The target is a PIN domain-containing protein from an unclassified Massilia.

Target sequence: MGLILFDTCILIDAGHGLAEALGELAYYPSADWAISSITWIEMIVGAQAGEEEETVRFLQTFQILELDQAIAAEAAAVRRHSVRSTPKIALADAIILATAKVHGLTFITRNTRDFKGKNVRIPYELRPSTTFSAVNIAPPP

Starting minibinder sequence: MDYKELKEKLIKALKKAIKKAKKSGKKLFARILKSMLKLVKKMVGNGNKKSMKFLYALKRFLKKLMKIFADFFDDVDFDFDDD

The predicted pose of the binder on its target:
């Protein structure tokens, strides 16, 4: 049974009611869902007023992968490599990517700019609008 | 259970769950359920293996969500067979 690491943006989209984000989650057994502790923090910080308890409960469906020294070392390497790149990867994103790398996980994100590689899946993209609209929907693996 | 029957049962269960979530004031849960309903309704399947597999994945996910949020439903049983 292999864990799937979901980026913060996917969970944000699901919480905003984007059907394509929810479909990506549902494609995998919920026993395989994982997030970084960084994603947990970001979701709690961004929770809408009055939805904090529901947000915590939704996050309980995920296995939380903690930032340890191995992940920190990999995140430093990822961040160091990107310092000369445009755009630079944010530290939070470097930690999340490093979590996927250290655990050998498929990483699910919308972020085509910062995340490239064999284990990175981009299930959809968003177009600018007054409402979120998914485009370039990738079929399930 | 065939594709059409499974889809109809899932839509019915989702509509019931959405109504209960709204009554309980659980806005995030209601939005997630509405999004799932939208996804199921948008499915244009003919009963092929992929569409059946995805419908069962959605059924299993709904069951998991109902378990995590069970106290919002005050003794309401949304359990249905996971065959």
């Amino acid at each position: 049974m292999g864990l799937i690491l979901f980026d913060t943006c996917i969970l944000i989209d699901a919480g905003h009611g984007l059907a394509e984000a929810l479909g990506e989650l549902a494609y995998y057994p919920s026993a395989d869902w994982a997030i970084s502790s960084i994603t947990w923090i970001e979701m709690i910080v961004g929770a809408q007023a009055g939805e904090e308890e529901e947000t915590v409960r939704f996050l309980q469906t995920f296995q939380i992968l903690e930032l340890d020294q191995a992940i920190a070392a990999e995140a430093a390497a990822v961040r160091r490599h990107s310092v000369r790149s445009t755009p630079k990867i944010a530290l939070a994103d470097a930690i999340i990517l490093a979590t996927a790398k250290v655990h050998g996980l498929t990483f699910i994100t919308r972020n085509t700019r910062d995340f490239k590689g064999k284990n990175v899946r981009i299930p959809y993209e968003l177009r600018p609008s007054t409402t979120f609209s998914a485009v370039n929907i990738a079929p399930p693996p | 259970m065939d594709y059409k029957e499974l889809k109809e049962k899932l839509i019915k269960a989702l509509k019931k769950a959405i109504k209960k979530a709204k009554k309980s004031g659980k806005k995030l849960f209601a939005r997630i359920l509405k999004s799932m309903l939208k996804l199921v309704k948008k499915m244009v399947g003919n009963g092929n293996k992929k569409s059946m597999k995805f419908l069962y994945a959605l059924k299993r996910f709904l069951k998991k969500l109902m378990k995590i949020f069970a106290d919002f439903f005050d003794d309401v049983d949304f359990d249905f067979d996971d065959d």

All structures and binding outcomes here are computed by a model, and none is measured.

Trial 1 makes the replacements Lys27Glu and Leu28Ala in the binder's second helix, and predicted binding worsens sharply against the baseline, the best design so far. Leu28 lies against the target's Gly15, Glu51, Glu54 and Thr55, whereas the shorter alanine reaches only the glutamates. Glu27 loses the backbone hydrogen bond that Lys27 makes with target Glu54. Lost packing and an acid placed beside acids could both contribute.

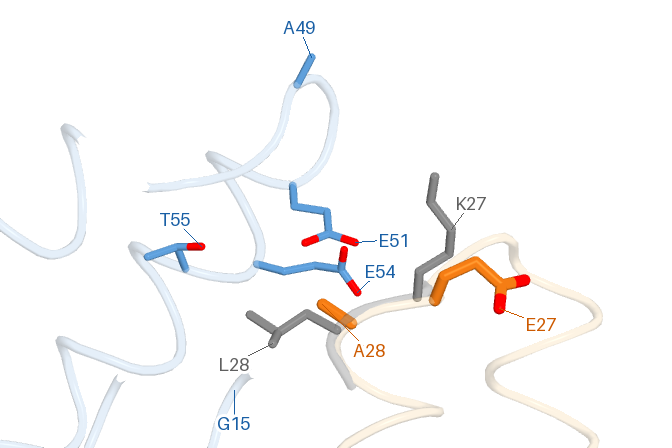
Leu28Ala and Lys27Glu near target Gly15, Glu51, Glu54 and Thr55, with old side chains gray, new ones orange and target residues blue. Each close-up shows one of several predicted models, with close polar atoms joined by dashes; the discussion ignores those that don't recur across predictions.

Trial 2 sets Leu28His and Phe61Val against the baseline, and predicted binding is much weaker. Phe61, in the binder's third helix, rests on the target's Leu22, Ala26 and Trp33. The variant cannot be placed reliably, so its contacts are unknown. Making one nonpolar contact residue polar while shrinking another plausibly removes too much support.

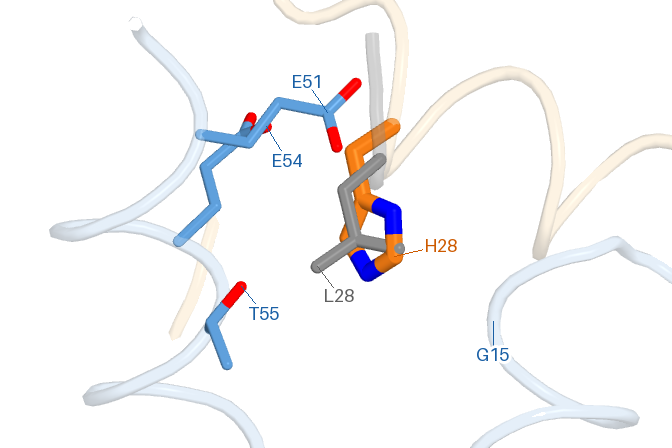
Leu28His with target Gly15, Glu51, Glu54 and Thr55.

Once Lys26Ser is introduced in trial 3, the modelled interaction stays about as strong. Lys26, in the loop before the binder's second helix, leans on target Glu54, which serine only grazes. Binder Arg31 gains contact with target His16. The long lysine seems dispensable, but the baseline is kept.

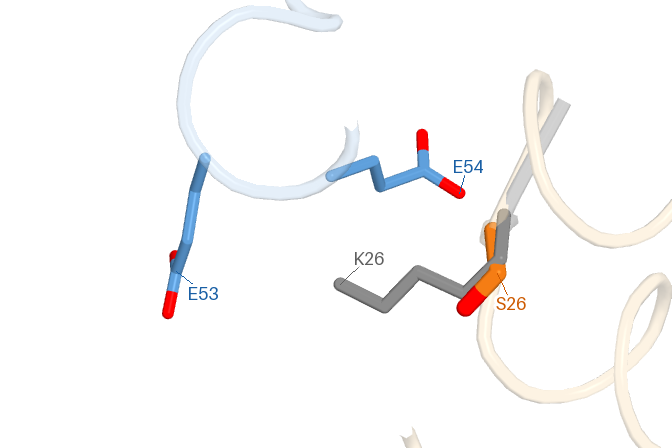
Lys26Ser with target Glu53 and Glu54.

In trial 4, Lys27Ser has essentially no predicted effect on binding and is not adopted. Serine preserves the backbone hydrogen bond to target Glu54 and adds a hydrogen bond to Glu51, while binder Phe72 meets target Glu53. Position 27 apparently needs no positive charge.

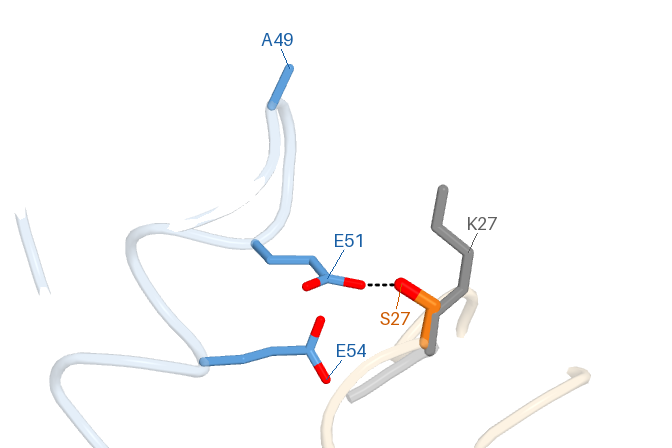
Lys27Ser with target Ala49, Glu51 and Glu54.

With Phe61Glu and Phe72His in trial 5, predicted binding falls steeply. No dependable binding arrangement emerges. In the baseline, Phe72 only brushes target Arg57, so the likelier cause is a charge replacing the ring that covers target Leu22, Ala26 and Trp33, though neither replacement is tested alone.

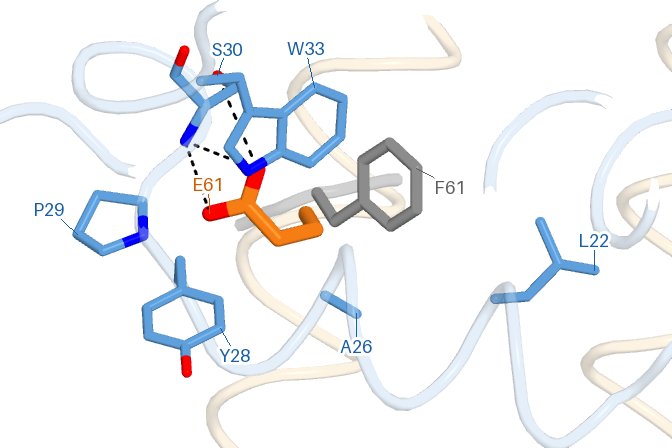
Phe61Glu with target Leu22, Ala26, Ser30 and Trp33.

Trial 6 compares Lys38Gln with the baseline, and the two are predicted to be about equivalent. Lys38, in the second helix, is only just within reach of target Ala19, and glutamine is similarly marginal near Gly17 and Ala19. Binder Phe54 picks up target Tyr27. The charge at this peripheral site seems to matter little, and the baseline stands.

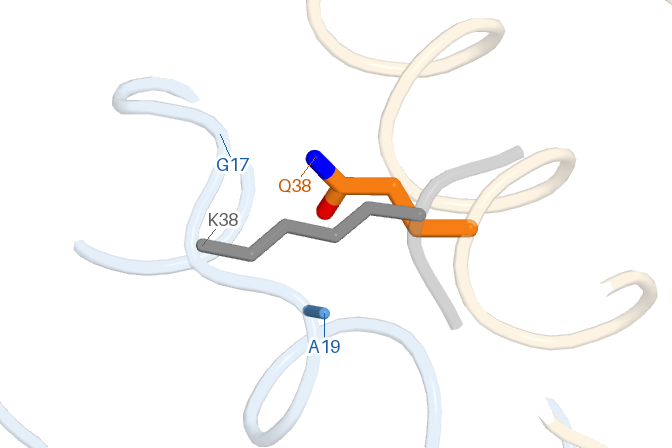
Lys38Gln with target Gly17 and Ala19.

When trial 7 introduces Ser35Tyr and Lys64Asn, the modelled interaction weakens greatly. Ser35 sits close against the target, hydrogen bonding to the backbone of Gly17 and Ala19 and touching Leu22. Lys64, in the third helix, hydrogen bonds to target Ser30. The variant's placement is too uncertain to read, but tyrosine may be too bulky and asparagine too short.

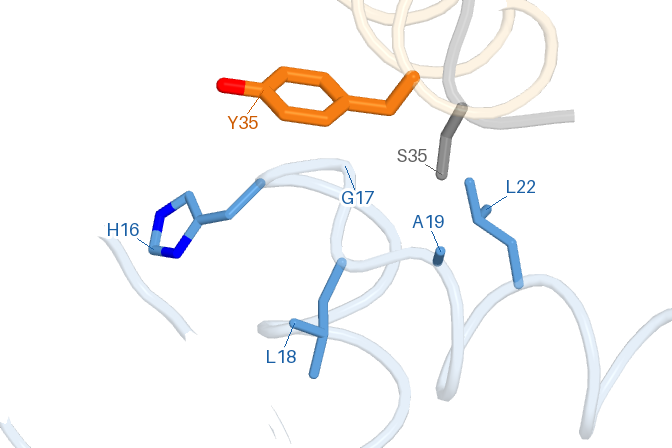
Ser35Tyr with target Gly17, Ala19 and Leu22.

In trial 8, the predicted effect of Leu28Met and Arg60Asp is favorable, and both enter the baseline. Methionine keeps leucine's contacts with target Glu51, Glu54 and Thr55 and trades Gly15 for Phe58, probably helped by its longer, flexible chain. In the third helix, Arg60 has no lasting partner, whereas Asp60 hydrogen bonds to target Ser30, and Lys64 gives up its bond to that side chain. Binder Ile32, Phe54 and Ile68 gain packing on target Gly15, Tyr27 and Gln60, respectively. Either replacement could account for the gain.

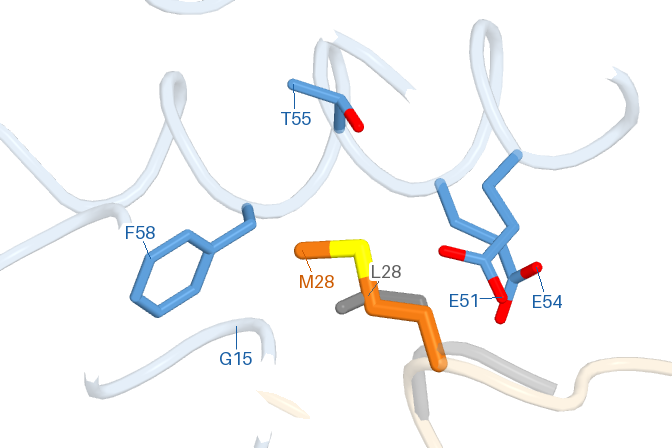
Leu28Met with target Gly15, Glu51, Glu54, Thr55 and Phe58.

Predicted binding with Phe61Arg and Lys64Arg, in trial 9, is far worse. Phe61 packs against target Trp33, but Arg61 turns to Ala26 and Tyr27, hydrogen bonding to the Ala26 backbone. Arg64 loses lysine's hydrogen bonds to the backbone of target Ser30 and Thr61. The binder shifts, and its Ile32 leaves target Gly15 and Phe58. A new polar bond seems a poor exchange for aromatic packing.

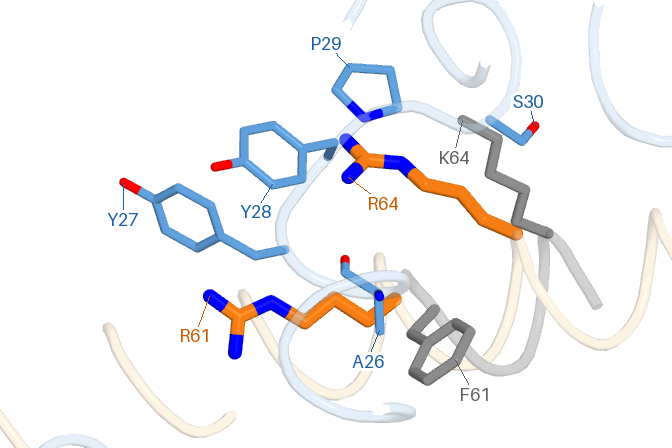
Phe61Arg and Lys64Arg near target Ala26, Tyr27, Pro29 and Ser30, with the old binder overlaid on the new pose.

Trial 10 weighs Lys4Leu against the baseline, and predicted binding is comparable, so lysine stays. Position 4 lies in the first helix, and neither side chain engages the target. Binder Ile68 loses contact with target Gln60 and Thr61, at no evident cost.

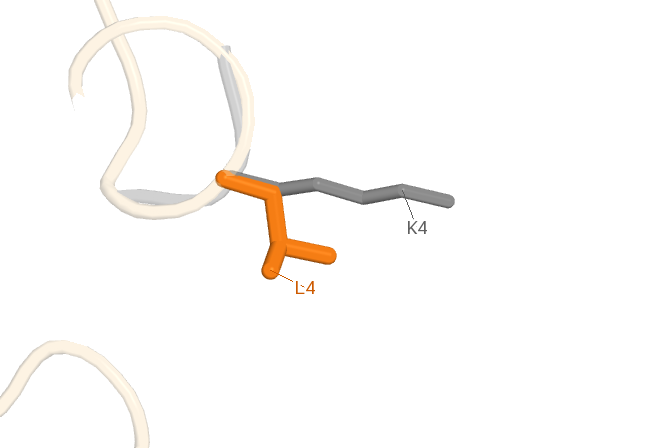
Lys4Leu, with no target residue near enough to draw.

Once Met28Arg and Asp71Asn are introduced in trial 11, the modelled interaction weakens. Arg28 forms salt bridges with target Glu51 and Glu54 but abandons methionine's packing on Thr55 and Phe58. In the third helix, Asn71 loses the salt bridge between Asp71 and target Arg57. The binder moves, breaking hydrogen bonds from its Phe29 backbone to target Glu54 and from its Arg31 to target Gly15. The added charge pairing apparently does not cover these losses.

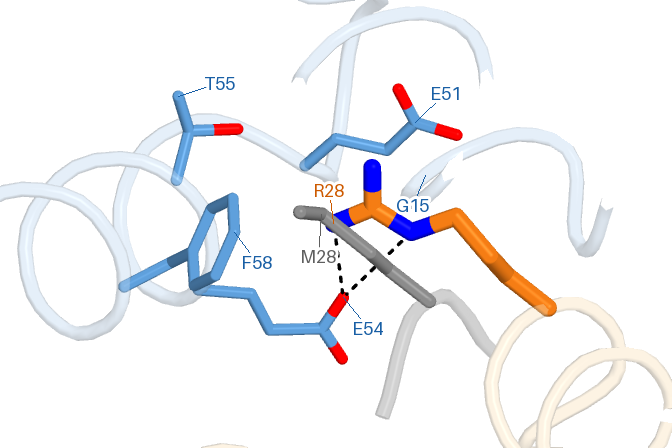
Met28Arg with target Glu51, Glu54, Thr55 and Phe58.

In trial 12, Arg31Glu and Lys38Glu have a strongly unfavorable predicted effect. Arg31, in the second helix, forms a salt bridge with target Glu51, hydrogen bonds to the Gly15 backbone and touches His16. The variant finds no convincing position on the target. Glu31 would face a like charge and could not donate that bond, making it the likelier cause, although Glu38 may contribute.

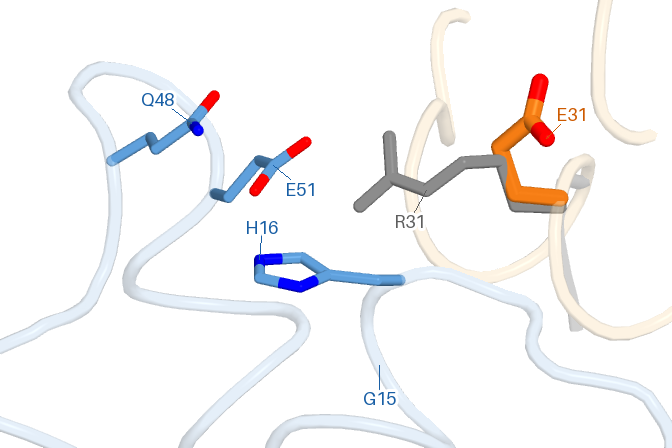
Arg31Glu with target Gly15, His16, Gln48 and Glu51.

With Phe29Leu in trial 13, predicted binding improves, and the replacement is carried forward. Leucine retains the backbone hydrogen bond to target Glu54 but drops the ring's packing on Glu54 and Arg57. Elsewhere, binder Met28, Ser35 and Ala57 gain contact with target Gly15, Ala19 and Ala26, respectively. The smaller side chain may let the helices settle more snugly.

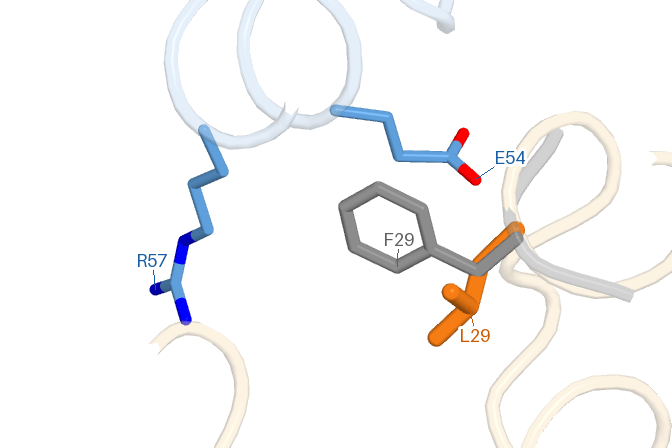
Phe29Leu with target Glu54 and Arg57.

Trial 14 sets Leu39Val and Leu65Tyr against the baseline, and predicted binding is much weaker. Leu39, in the second helix, spans the target's Ala19, Leu22 and Gly23, while valine reaches only Ala19. In the third helix, Leu65 hardly meets target Thr61, whereas tyrosine packs on both Phe58 and Thr61. Binder Met28 and Ser35 lose their contacts with target Gly15 and Ala19. The short valine or the bulky tyrosine could be upsetting the fit.

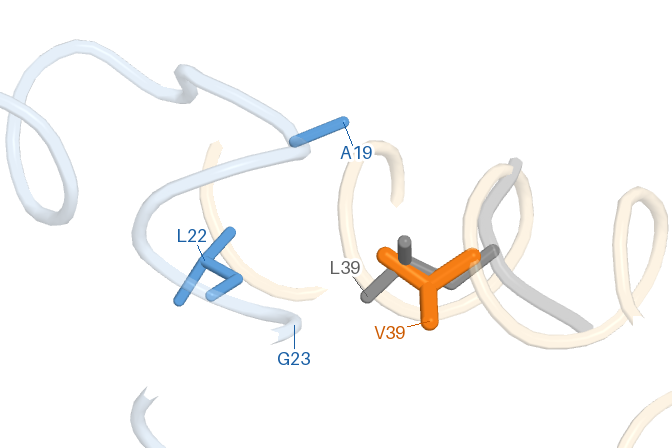
Leu39Val with target Ala19, Leu22 and Gly23.

After Leu29Val and Arg31Lys are introduced in trial 15, the modelled interaction weakens markedly. Val29 keeps the backbone bond to target Glu54 and adds packing there. Lys31 preserves the salt bridge to target Glu51 but loses arginine's hydrogen bond to Gly15 and its contact with His16. This suggests that arginine's broad head group matters beyond its charge, though valine also suits a helix less well than leucine.

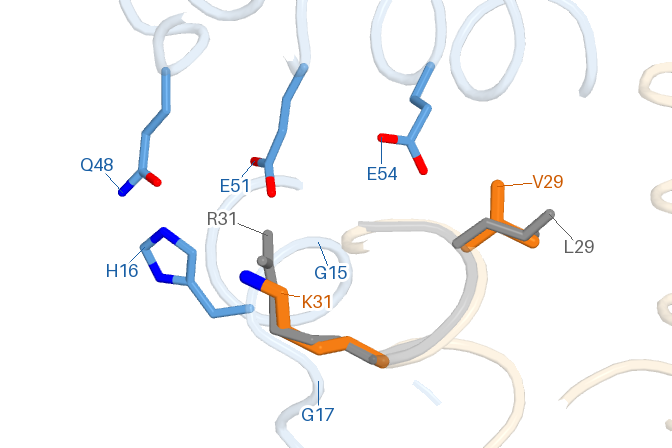
Arg31Lys and Leu29Val with target Gly15, His16, Glu51 and Glu54.

In trial 16, the predicted effect of Ile68Pro and Phe72Tyr, both in the third helix, is unfavorable. Proline retains isoleucine's contacts with target Arg57, Gln60 and Thr61, and Tyr72 adds hydrogen bonds and packing with Glu53 and Arg57. These local contacts do not explain the decline. Proline may strain the helix, and farther away, binder Met28 and Ser35 lose some packing.

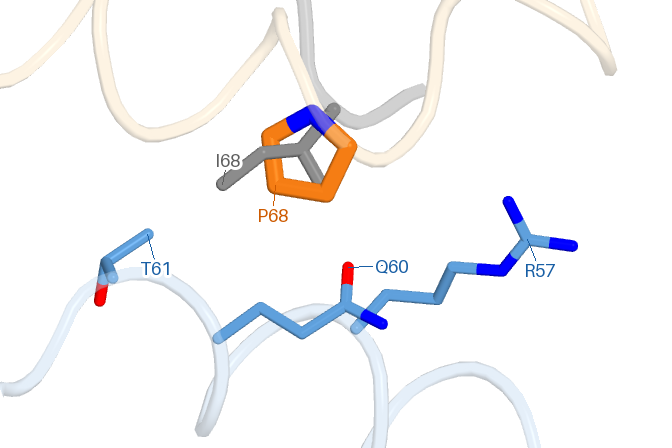
Ile68Pro with target Arg57, Gln60 and Thr61.

Predicted binding with Leu39Ile, in trial 17, worsens. Isoleucine still touches target Ala19 and Leu22 but misses Gly23. Binder Met28, Ser35 and Ala57 also lose their packing on target Gly15, Ala19 and Ala26. Since the two side chains are isomers, shape is the probable cause: isoleucine, like valine, branches close to the backbone and seems to fit this surface less well.

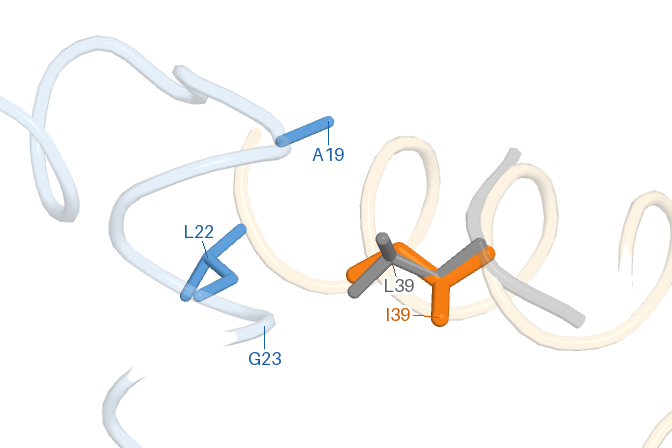
Leu39Ile with target Ala19, Leu22 and Gly23.

Trial 18 compares Lys26Gln and Ala57Asn with the baseline; predicted binding is stronger, and both are kept. Gln26 still leans on target Glu54 but gives up the salt bridge that Lys26 makes with Glu53 in the baseline. Asn57, in the third helix, keeps alanine's packing on target Ala26 and adds a hydrogen bond to its backbone. Binder Lys64 switches from the backbone of target Ser30 to its side chain. The asparagine bond is a plausible source of the gain, but it is not tested alone.

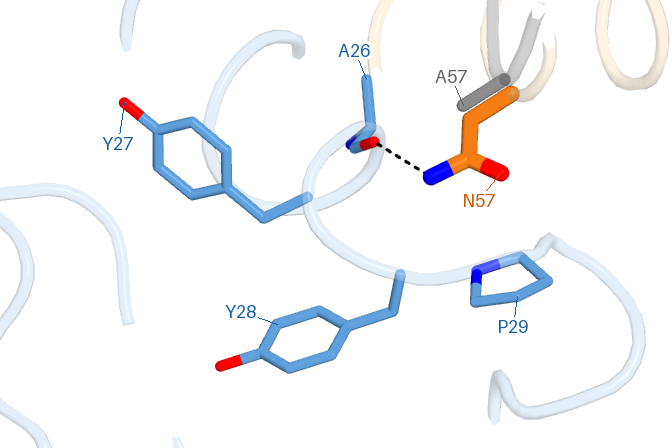
Ala57Asn with target Ala26, Tyr27, Tyr28 and Pro29.

When trial 19 introduces Gln26Arg and Ser35Phe, the modelled interaction weakens. Arg26 restores a salt bridge to target Glu53. Phe35 touches target Gly17 but loses serine's hydrogen bond to that backbone and its packing on Ala19 and Leu22. Binder Ile32 and Met36 also lose target Leu22, suggesting that the ring props the helix away from the surface.

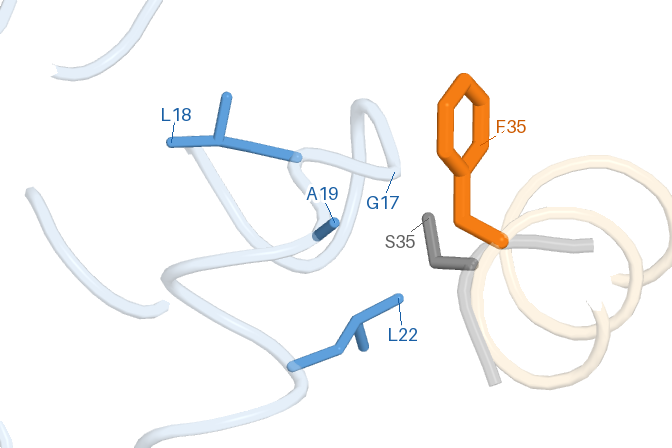
Ser35Phe with target Gly17, Leu18, Ala19 and Leu22.

The best design overall comes from trial 18 and carries Lys26Gln, Leu28Met, Phe29Leu, Ala57Asn and Arg60Asp. It is predicted to bind far better than the starting design, and its interface is modelled with confidence.

Final sequence: MDYKELKEKLIKALKKAIKKAKKSGQKMLARILKSMLKLVKKMVGNGNKKSMKFLYNLKDFLKKLMKIFADFFDDVDFDFDDD

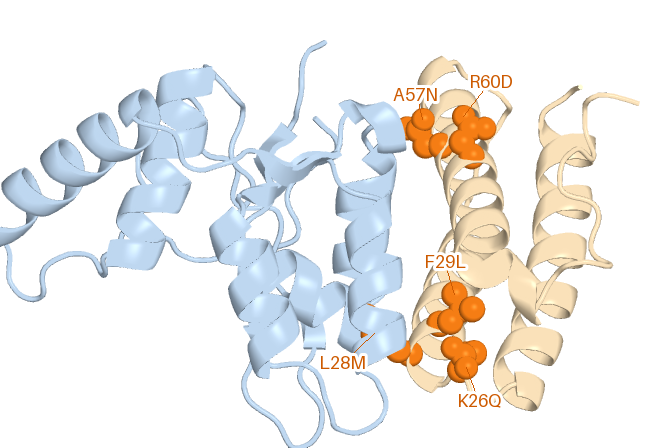
The whole final complex, with the target pale blue, the binder pale orange and side chains that differ from the start as orange spheres.

The predictions favor a binder whose second and third helices cover the target's nonpolar surface around Leu22, Ala26, Trp33 and Phe58. Binder position 28 suits a long nonpolar side chain such as methionine, 39 prefers leucine, and 61 appears to need its aromatic ring, with support from Ile32, Met36, Phe54 and Leu58. Leucine is favored over phenylalanine at 29, the only gain traced to a single replacement.

Around this packing, the favored design holds target Glu54 through the backbone of binder residues 27 to 29. It uses arginine at 31 to bridge target Glu51 and Gly15, a small serine at 35 against Gly17, asparagine at 57 for the Ala26 backbone, lysine at 64 for Ser30 and aspartate at 71 for Arg57. Binder positions 4, 26, 27 and 38 each tolerate an uncharged substitute.

The predictions argue against isoleucine or valine at 39, bulky rings at 35, small or charged residues at 28 and 61, proline at 68, and acids facing target Glu51 and Glu54. Apart from isoleucine at 39, these cautions rest on paired replacements. Extra salt bridges do not appear to compensate for a loss of close packing.